# Mutating an antibody Fv against a DUF6455 protein

The starting antibody covered a largely nonpolar helical face of its target, along with an adjoining N-terminal loop and a few charged side chains. The target was a DUF6455 family protein from Rhodospirillales, possibly a single domain of it. All structures and outcomes here were computed, so they describe predicted binding and were never measured.

Target sequence: MDHKTALNQAPPKEMAAMMLTIAVDPEKMATDWGRVQLQHAVRRCHGCSALYTCRYWLGDAHRNPRAFREFCPNAGLLERFRGDRRGKARQTVGS

Starting Fv: VH: EVQLQQSGAELVKPGASVKLSCKASGYTFTGYYMYWVKQRPGQGPEWIGEIYPGNGETKFNEKFKSKATLTVDKSSSTAYIQLSSLTSEDSAVYYCSSEGFDLLTQEYKNYWGQGTTLTVSS VL: DVVMTQTPKFLLVSAGDRVTITCKASQSVDFFLAWYQQKPGQSPKLLIYYTKYRYTGVPDRFTGSGYGTDFTFTISAVQAEDLAVYFCQQNDFYPYTFGGGTKLEIK

This is the structural model for those sequences.
């Protein structure tokens, strides 16, 4: 199914590369809230002051997989879009 | 199905102007860059410039900045390149190409038109 | 402008051979490097983006690697349908320049 998205500003190339690198879950983004948060994420990335750190991390074959949390303005949001997709310990929600 | 359907071949005189079109279908036109590329026979492609249909912003190869004008019509999902003050050096195939990252599907998207042959003949 | 120097300019190989094509950028473009295939009479088709990611539908015999100024594109076992001209393109700095191309022919 073709999934169409309209944005007032194009996503920066670094944002696309980051999302590919951390393997976000498309199903978590496919909500009205997710669409709004992605628009905010695009704006944050266009104003990012950590561009050199981001590009270096994205290009580093030996990267620390958690280090983007320390520089990326979208880290909190992107972590929410990551899923338990590979049979890692199931999330048990405390009720 | 995504398509970029370009206008037909053009035969024009030196000094004239021509406007080539690229009609998009099958994807969200305003969500991806539209690039224009020139390719002369036996040569590598040359990037002319881009327009983002979502906001109308453009960037140009300085080589083409006075030669080319890029516009879009969002209501018809059509991009245009106008080439002015034509010379024989402008004879080439001109491609439109759409490129972007679909945030919702996390898919890189790249589409090309079939090309428009422009012949400038005196 | 970033100059993309692509080598070799021409390859004549047998089906099943391994092909390696290189691009050297005149300044670092980090990982913002793509590889295109253009078959005779057709528009270019994207094979590899951001140095190493295969575009949708591209067979896994096509791979890319590199960083900064030096980039490599490999076809692990060439097939007859791979007859084409191959181009690299950087998209870090405007204008987004292409390499001069590598023409691949199959014996």
């Amino acid at each position: 199914m073709d999934h169409k998205t309209a944005l007032n500003q194009a996503p920066p190339k670094e944002m696309a590369a980051m999302m590919l690198t951390i393997a976000v879950d498309p199903e978590k983004m496919a909500t009205d809230w997710g669409r709004v948060q992605l628009q905010h994420a695009v704006r944050r990335c266009h104003g990012c002051s950590a561009l050199y750190t981001c590009r270096y991390w994205l290009g580093d074959a030996h990267r620390n997989p958690r280090a983007f949390r320390e520089f990326c303005p979208n880290a909190g949001l992107l972590e929410r879009f990551r899923g338990d997709r590979r049979g890692k310990a199931r999330q048990t929600v405390g009720s | 199905e995504v398509q970029l359907q370009q206008s037909g071949a053009e035969l024009v005189k030196p000094g004239a102007s021509v406007k080539l079109s690229c009609k998009a279908s099958g994807y969200t036109f305003t969500g991806y860059y539209m690039y224009w590329v020139k390719q002369r026979p036996g040569q590598g492609p040359e990037w002319i410039g881009e327009i983002y249909p979502g906001n109308g912003e453009t960037k140009f190869n300085e080589k083409f900045k006075s030669k080319a004008t890029l516009t879009v019509d969002k209501s018809s999902s059509t991009a245009y390149i106008q080439l002015s003050s034509l010379t024989s050096e402008d004879s080439a195939v001109y491609y439109c190409s759409s490129e972007g990252f679909d945030l919702l599907t996390q898919e890189y998207k790249n589409y090309w038109g079939q090309g428009t042959t422009l012949t400038v003949s005196s | 402008d970033v100059v993309m120097t692509q080598t070799p300019k021409f390859l004549l190989v047998s089906a099943g051979d391994r092909v390696t094509i290189t691009c050297k950028a005149s300044q670092s473009v980090d990982f913002f490097l793509a590889w295109y295939q253009q078959k005779p009479g057709q528009s270019p088709k994207l094979l590899i983006y951001y140095t190493k990611y295969r575009y949708t539908g591209v067979p896994d015999r096509f791979t890319g690697s590199g960083y900064g100024t030096d980039f490599t594109f490999t076809i692990s076992a060439v097939q007859a349908e791979d007859l084409a001209v191959y181009f690299c393109q950087q998209n870090d700095f405007y204008p987004y320049t292409f390499g001069g191309g590598t023409k691949l022919e199959i014996k």

H: and L: mark the antibody's heavy and light chains, each numbered sequentially; unprefixed residues belong to the target. Each candidate was built on, and compared with, the baseline, meaning the best design up to that point.

## 1. H:Y52F

H:Y52, in CDR-H2, lay against N8, Q9 and A10 and hydrogen-bonded to the backbone of L7 and A10. Removing its hydroxyl was predicted to be harmless, though no improvement, so the baseline stood. Phenylalanine lost the hydrogen bonds but kept the packing, suggesting that the ring mattered more than the hydroxyl.

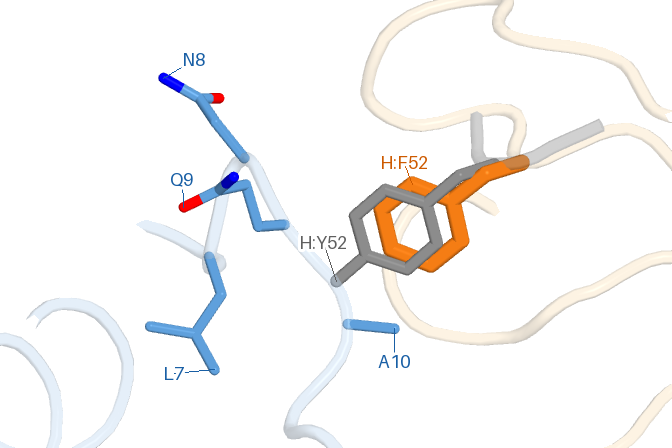
H:Y52F beside L7, N8, Q9 and A10, with the old side chain in gray, the new one in orange and target residues in blue. Dashes in these pictures mark polar contacts in a single prediction; the description keeps to bonds found in a majority of the models.

## 2. H:T30Q + H:Y52R

H:T30, in CDR-H1, only grazed A6 and L7, while H:Y52 held the loop from L7 to A10. The candidate ranked far lower and was dropped. Glutamine merely brushed the loop. Arginine left it to hydrogen-bond with H46, and H:N55 lost its bond to the N8 backbone. A weakened hold on the loop was the likely cost.

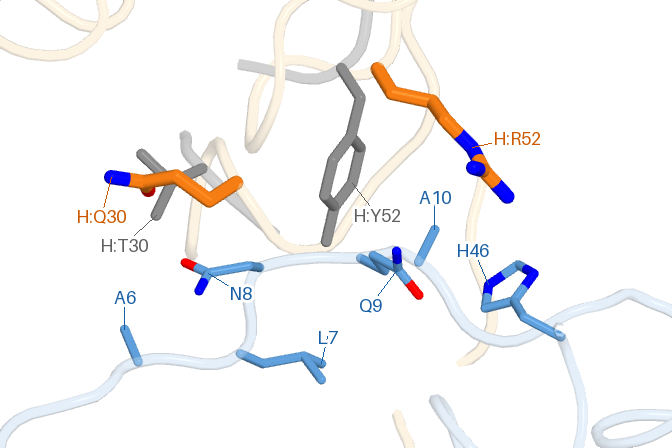
H:T30Q + H:Y52R with the A6–A10 loop and H46.

## 3. H:Y52R

Here arginine alone replaced the tyrosine resting on N8, Q9 and A10. It was predicted to be harmful and was not kept. The new side chain hardly reached H46, and the H:N55 bond to N8 disappeared again. A flexible, charged chain apparently could not replace a flat ring. The steeper fall in candidate 2 suggested that H:T30Q had added harm in that pairing.

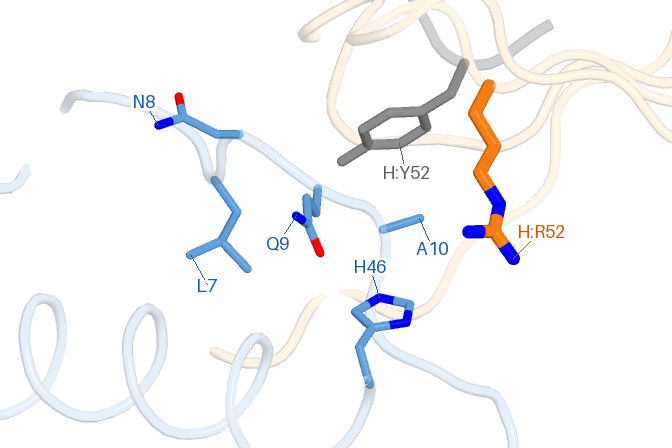
H:Y52R with L7, N8, Q9, A10 and H46.

## 4. H:T30I + L:Y53L

H:T30 sat at the fringe near A6 and L7, and L:Y53, in CDR-L2, rested on L20. The pair ranked level with the baseline, which stayed. Isoleucine only skimmed L7. Leucine traded L20 for Q91 and T92 near the target's C-terminus, while L:F31 and L:Y50 picked up V93 and L:Y50 bonded to the K13 backbone. These gains may have offset the lost contact.

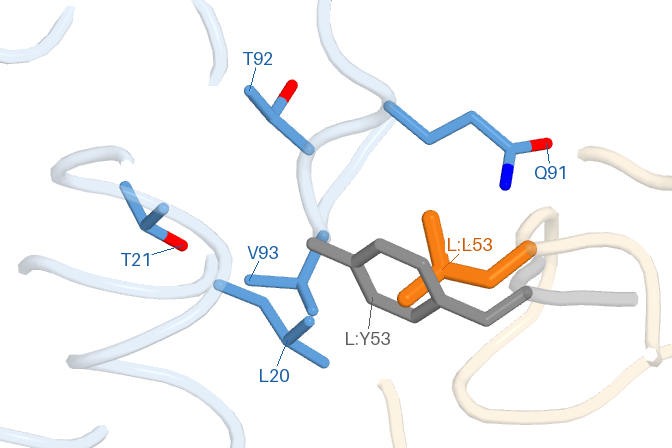
L:Y53L with L20, T21, Q91, T92 and V93.

## 5. L:F32Q

The ring of L:F32, in CDR-L1, lay against K13, E14 and R55. Glutamine ranked lower and was discarded. It made only glancing contact with those residues, and new packing by H:Q106, L:D30 and L:Y50 did not compensate. Charged side chains have nonpolar stems, which a hydrophobic residue probably covered better than an amide could.

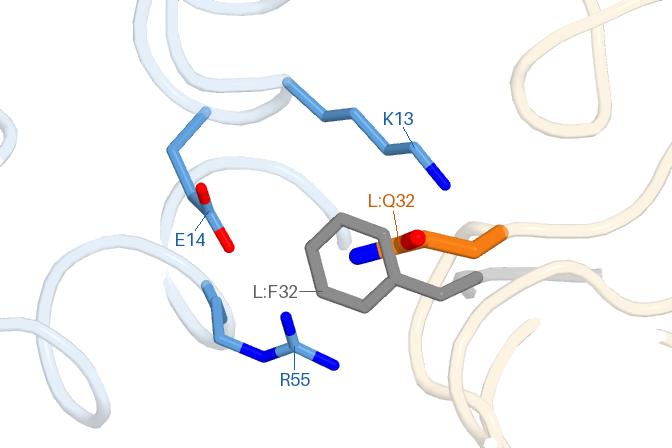
L:F32Q with K13, E14 and R55.

## 6. H:Y52R + H:F101L

H:Y52 contacted the N-terminal loop, and H:F101, in CDR-H3, covered A16, M19 and L20. Together the mutations were predicted to be harmful, leaving the baseline unchanged. Arginine again turned to H46, and leucine kept A16 and L20 but missed M19. Hydrogen bonds from H:N55 to N8, H:Q106 to V24 and L:N91 to K13 were lost. Since H:Y52R had ranked lower by itself, no clear penalty could be assigned to the leucine.

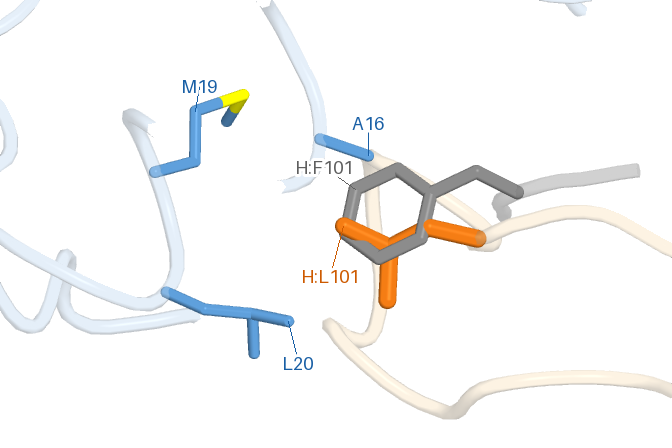
H:F101L with A16, M19 and L20.

## 7. L:F32L + L:Y53W

L:F32 touched K13, E14 and R55, and L:Y53 touched L20. This candidate ranked higher and became the baseline, carrying both mutations forward. Leucine retained only K13, but L:D30 and L:F31 now pressed against R55. Tryptophan spanned L20, T21 and Q91, and framework residue L:Y49 also reached L20. Broader coverage of the helix was a plausible reason, although neither mutation was tested alone.

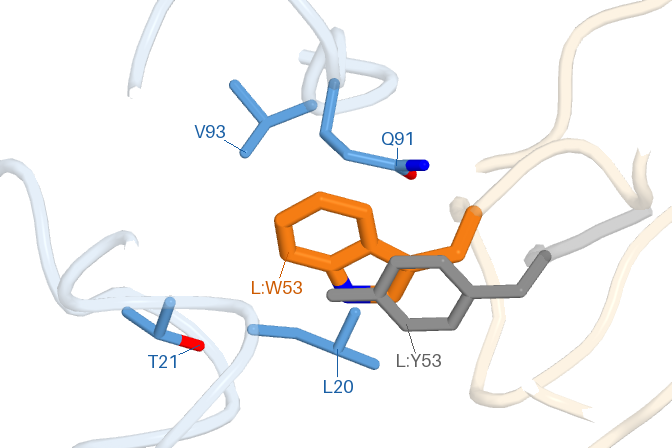
L:Y53W with L20, T21, Q91 and V93.

## 8. L:Y50V + L:D92Y

L:Y50, in CDR-L2, stretched across K13, A16, A17 and L20, while L:D92, in CDR-L3, formed a salt bridge with R55. The combination ranked far lower and was rejected. No reliable bound arrangement emerged, so there were no new contacts to interpret. Losing the broad ring, the charge pair or both could have been responsible.

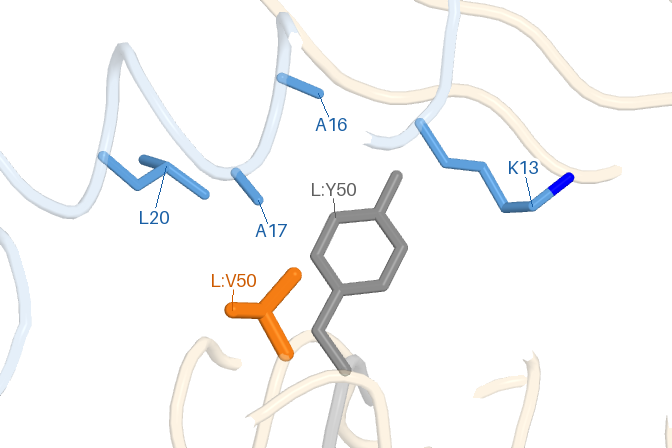
L:Y50V with K13, A16, A17 and L20.

## 9. H:F101W + L:Y96S

H:F101 sat on A16, M19 and L20, and L:Y96, in CDR-L3, hydrogen-bonded to K13. The changes were predicted to be harmful and were not retained. Tryptophan added P11, but serine lost K13 and only grazed K4. The antibody shifted on the target, with H:L103 exchanging M19 for V42 and L:Y67 leaving Y56. Either the extra bulk or the missing hydrogen bond might have unsettled the fit.

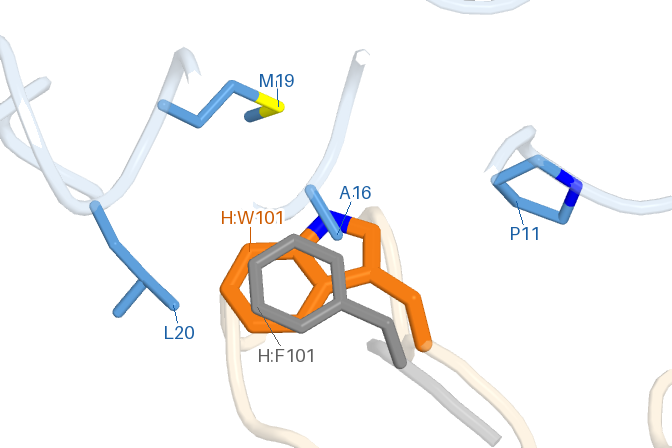
H:F101W with P11, A16, M19 and L20.

## 10. H:Y52F

In the current baseline, H:Y52 lay against Q9 and A10 without hydrogen bonds. Phenylalanine left the ranking essentially unchanged, and tyrosine was kept. The ring made the same contacts, agreeing with candidate 1 that the hydroxyl was probably dispensable.

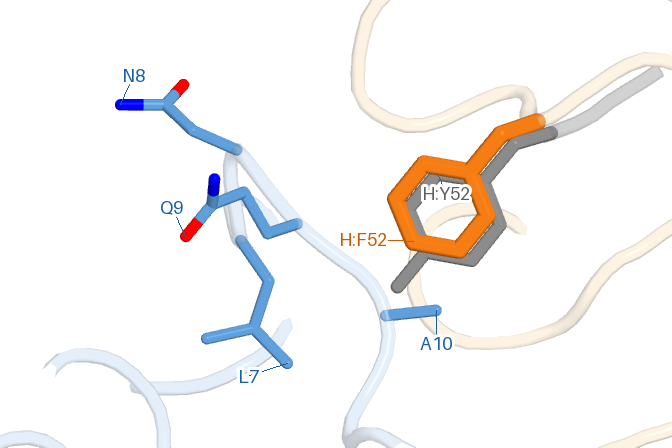
H:Y52F with L7, N8, Q9 and A10.

## 11. L:D30E

L:D30, in CDR-L1, both leaned on R55 and formed a salt bridge with it. Lengthening it to glutamate ranked lower, so aspartate stayed. Glutamate still touched R55, but the salt bridge was gone. The charge was the same, so the extra methylene presumably put the carboxylate out of position.

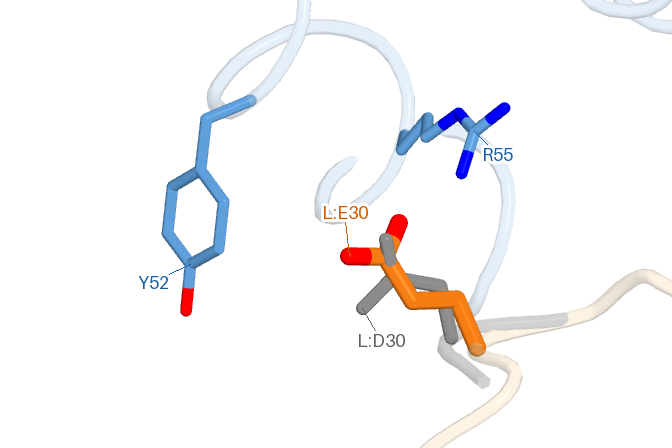
L:D30E with the target's Y52 and R55.

## 12. L:K52S + L:W53H

L:K52, in CDR-L2, touched V93 and G94, and its neighbor L:W53 covered L20, T21 and Q91. Shrinking both was predicted to be harmful, and the baseline held. Serine made no lasting contact, and histidine retained only L20. Reduced coverage was a likely cause, but the two contributions could not be separated.

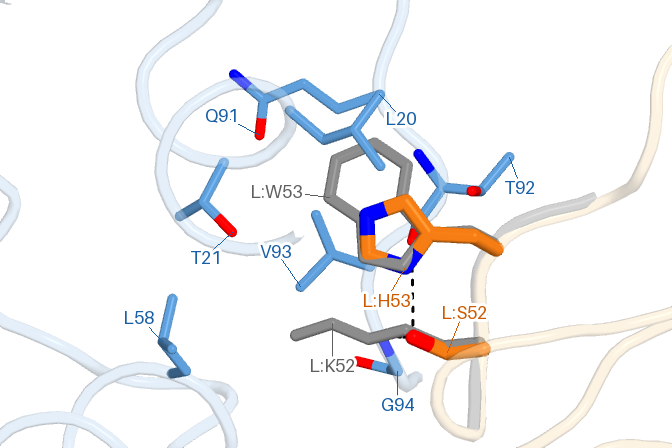
L:K52S + L:W53H with L20, T21, L58 and Q91–G94.

## 13. H:Q106V

H:Q106, in CDR-H3, lay among V24, P26 and M29. Valine was predicted to be helpful and entered the baseline. It kept V24 and P26 and exchanged M29 for M19. These surroundings were nonpolar, so a compact hydrophobic side chain probably suited them better than an amide, which costs energy to bury without a hydrogen-bond partner.

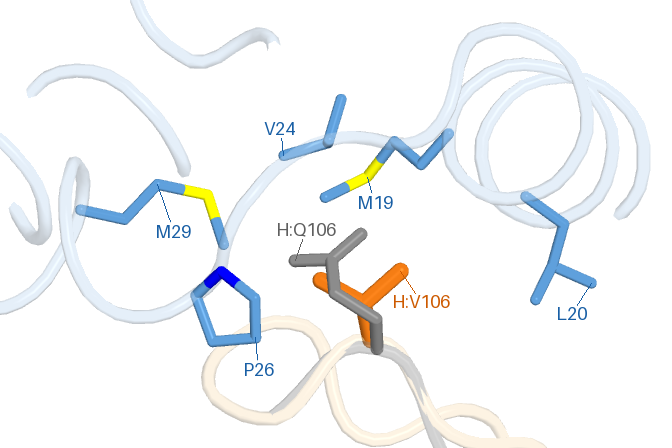
H:Q106V with M19, L20, V24, P26 and M29.

## 14. H:F101L + L:Y50D

Both old rings covered A16 and L20, with H:F101 also reaching M19 and L:Y50 reaching A17. This candidate ranked far lower and was set aside. Leucine preserved the phenylalanine's contacts, whereas aspartate scarcely touched A17. L:Y49 also lost L20, and H:L103 moved from P11 toward T5 and L7. Replacing a ring with a short, charged group on a nonpolar face looked like the main problem, though it was not isolated.

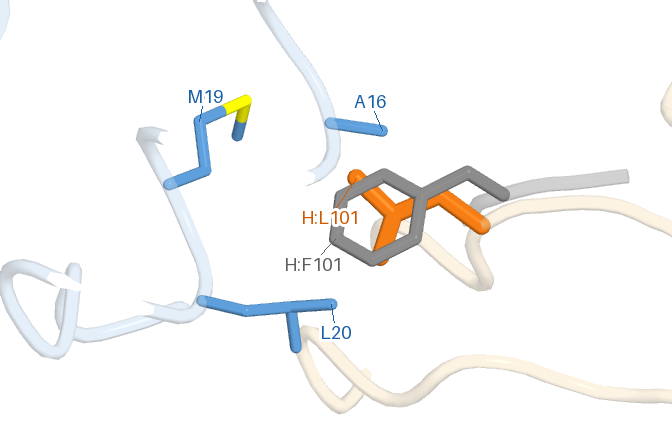
H:F101L with A16, M19 and L20.

## 15. L:Y50W

L:Y50 rested on A16, A17 and L20. Tryptophan ranked about the same and was not adopted. It kept those contacts and added K13, while H:Y52 gained a bond to the A10 backbone. However, H:F101 lost M19 and H:V106 lost V24. The site seemed to accept either large aromatic, with gains and losses roughly cancelling.

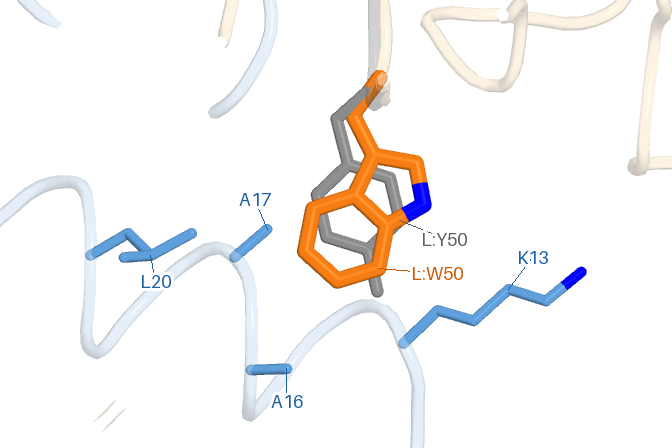
L:Y50W with K13, A16, A17 and L20.

## 16. H:Y33A

H:Y33, in CDR-H1, touched A10. Trimming it to alanine was predicted to be harmless but offered no gain, so the baseline remained. Alanine had no persistent target contact, and H:F101 lost M19. Unlike the ring at H:52, this one apparently contributed little.

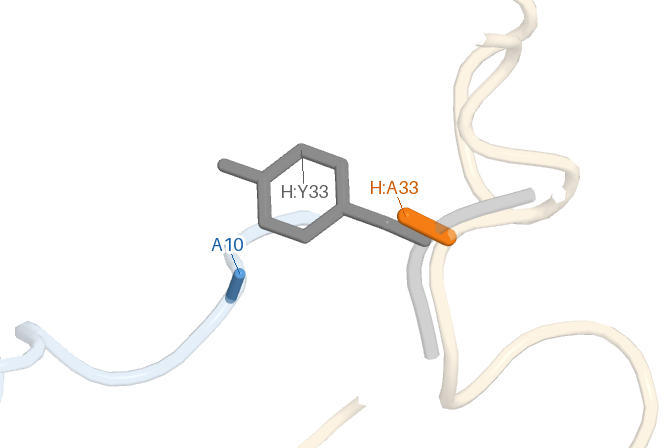
H:Y33A with A10.

## 17. L:L32F + L:Y49E

L:L32 contacted K13, and framework residue L:Y49 contacted L20. The pair ranked lower and was not kept. The restored phenylalanine regained E14 and R55, but glutamate lost touch with the target, and L:Y67 lost its bond to the R55 backbone. Putting a charge beside L20 may have hurt, as may undoing part of candidate 7.

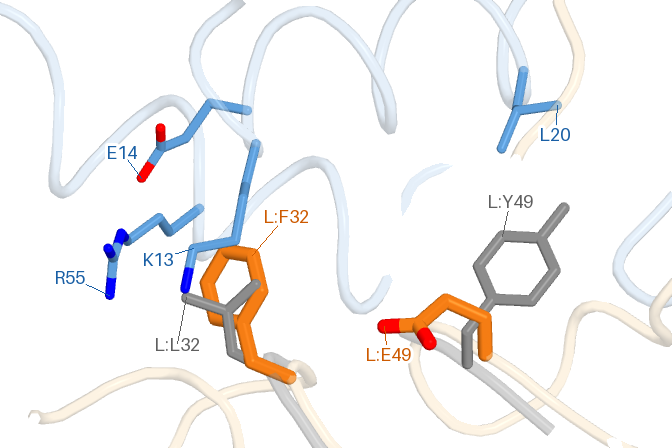
L:L32F + L:Y49E with K13, E14, L20 and R55.

## The resulting design

The best design was candidate 13, carrying H:Q106V + L:F32L + L:Y53W. It ranked far higher than the starting Fv, and its interface was predicted with confidence.

Final Fv: VH: EVQLQQSGAELVKPGASVKLSCKASGYTFTGYYMYWVKQRPGQGPEWIGEIYPGNGETKFNEKFKSKATLTVDKSSSTAYIQLSSLTSEDSAVYYCSSEGFDLLTVEYKNYWGQGTTLTVSS VL: DVVMTQTPKFLLVSAGDRVTITCKASQSVDFLLAWYQQKPGQSPKLLIYYTKWRYTGVPDRFTGSGYGTDFTFTISAVQAEDLAVYFCQQNDFYPYTFGGGTKLEIK

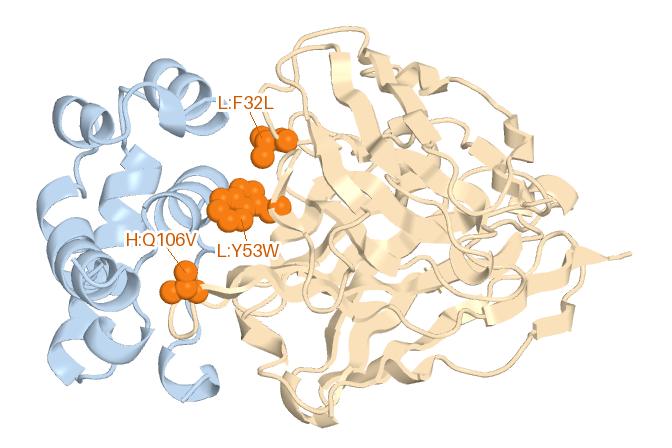
The final complex, with the target in pale blue, the antibody in pale orange and side chains differing from the start as orange spheres.

## What the predictions favor

The predictions favor nonpolar coverage of the helix bearing A16, A17, M19, L20 and T21. H:F101, L:Y49, L:Y50 and L:W53 supplied it, with tyrosine or tryptophan acceptable at L:50. Beside them, M19, V24 and P26 favored a small hydrophobic residue at H:106, the only improvement traced to a single mutation. H:L103 extended the coverage to P11 but was never varied.

The N-terminal loop favored an aromatic ring at H:52, with or without a hydroxyl, while H:Y33 was expendable. R55 paired with aspartates at L:30 and L:92, and side-chain length mattered at L:30. K13 was held by a hydrophobic residue at L:32 and by hydrogen bonds from L:Y96 and the backbone of L:N91.

The mutations to avoid are arginine at H:52, glutamine at L:32 and glutamate at L:30, each of which ranked lower alone. Evidence from paired mutations also argues, less directly, against shrinking the rings at L:49, L:50 and L:96 or placing acidic side chains against the nonpolar helix.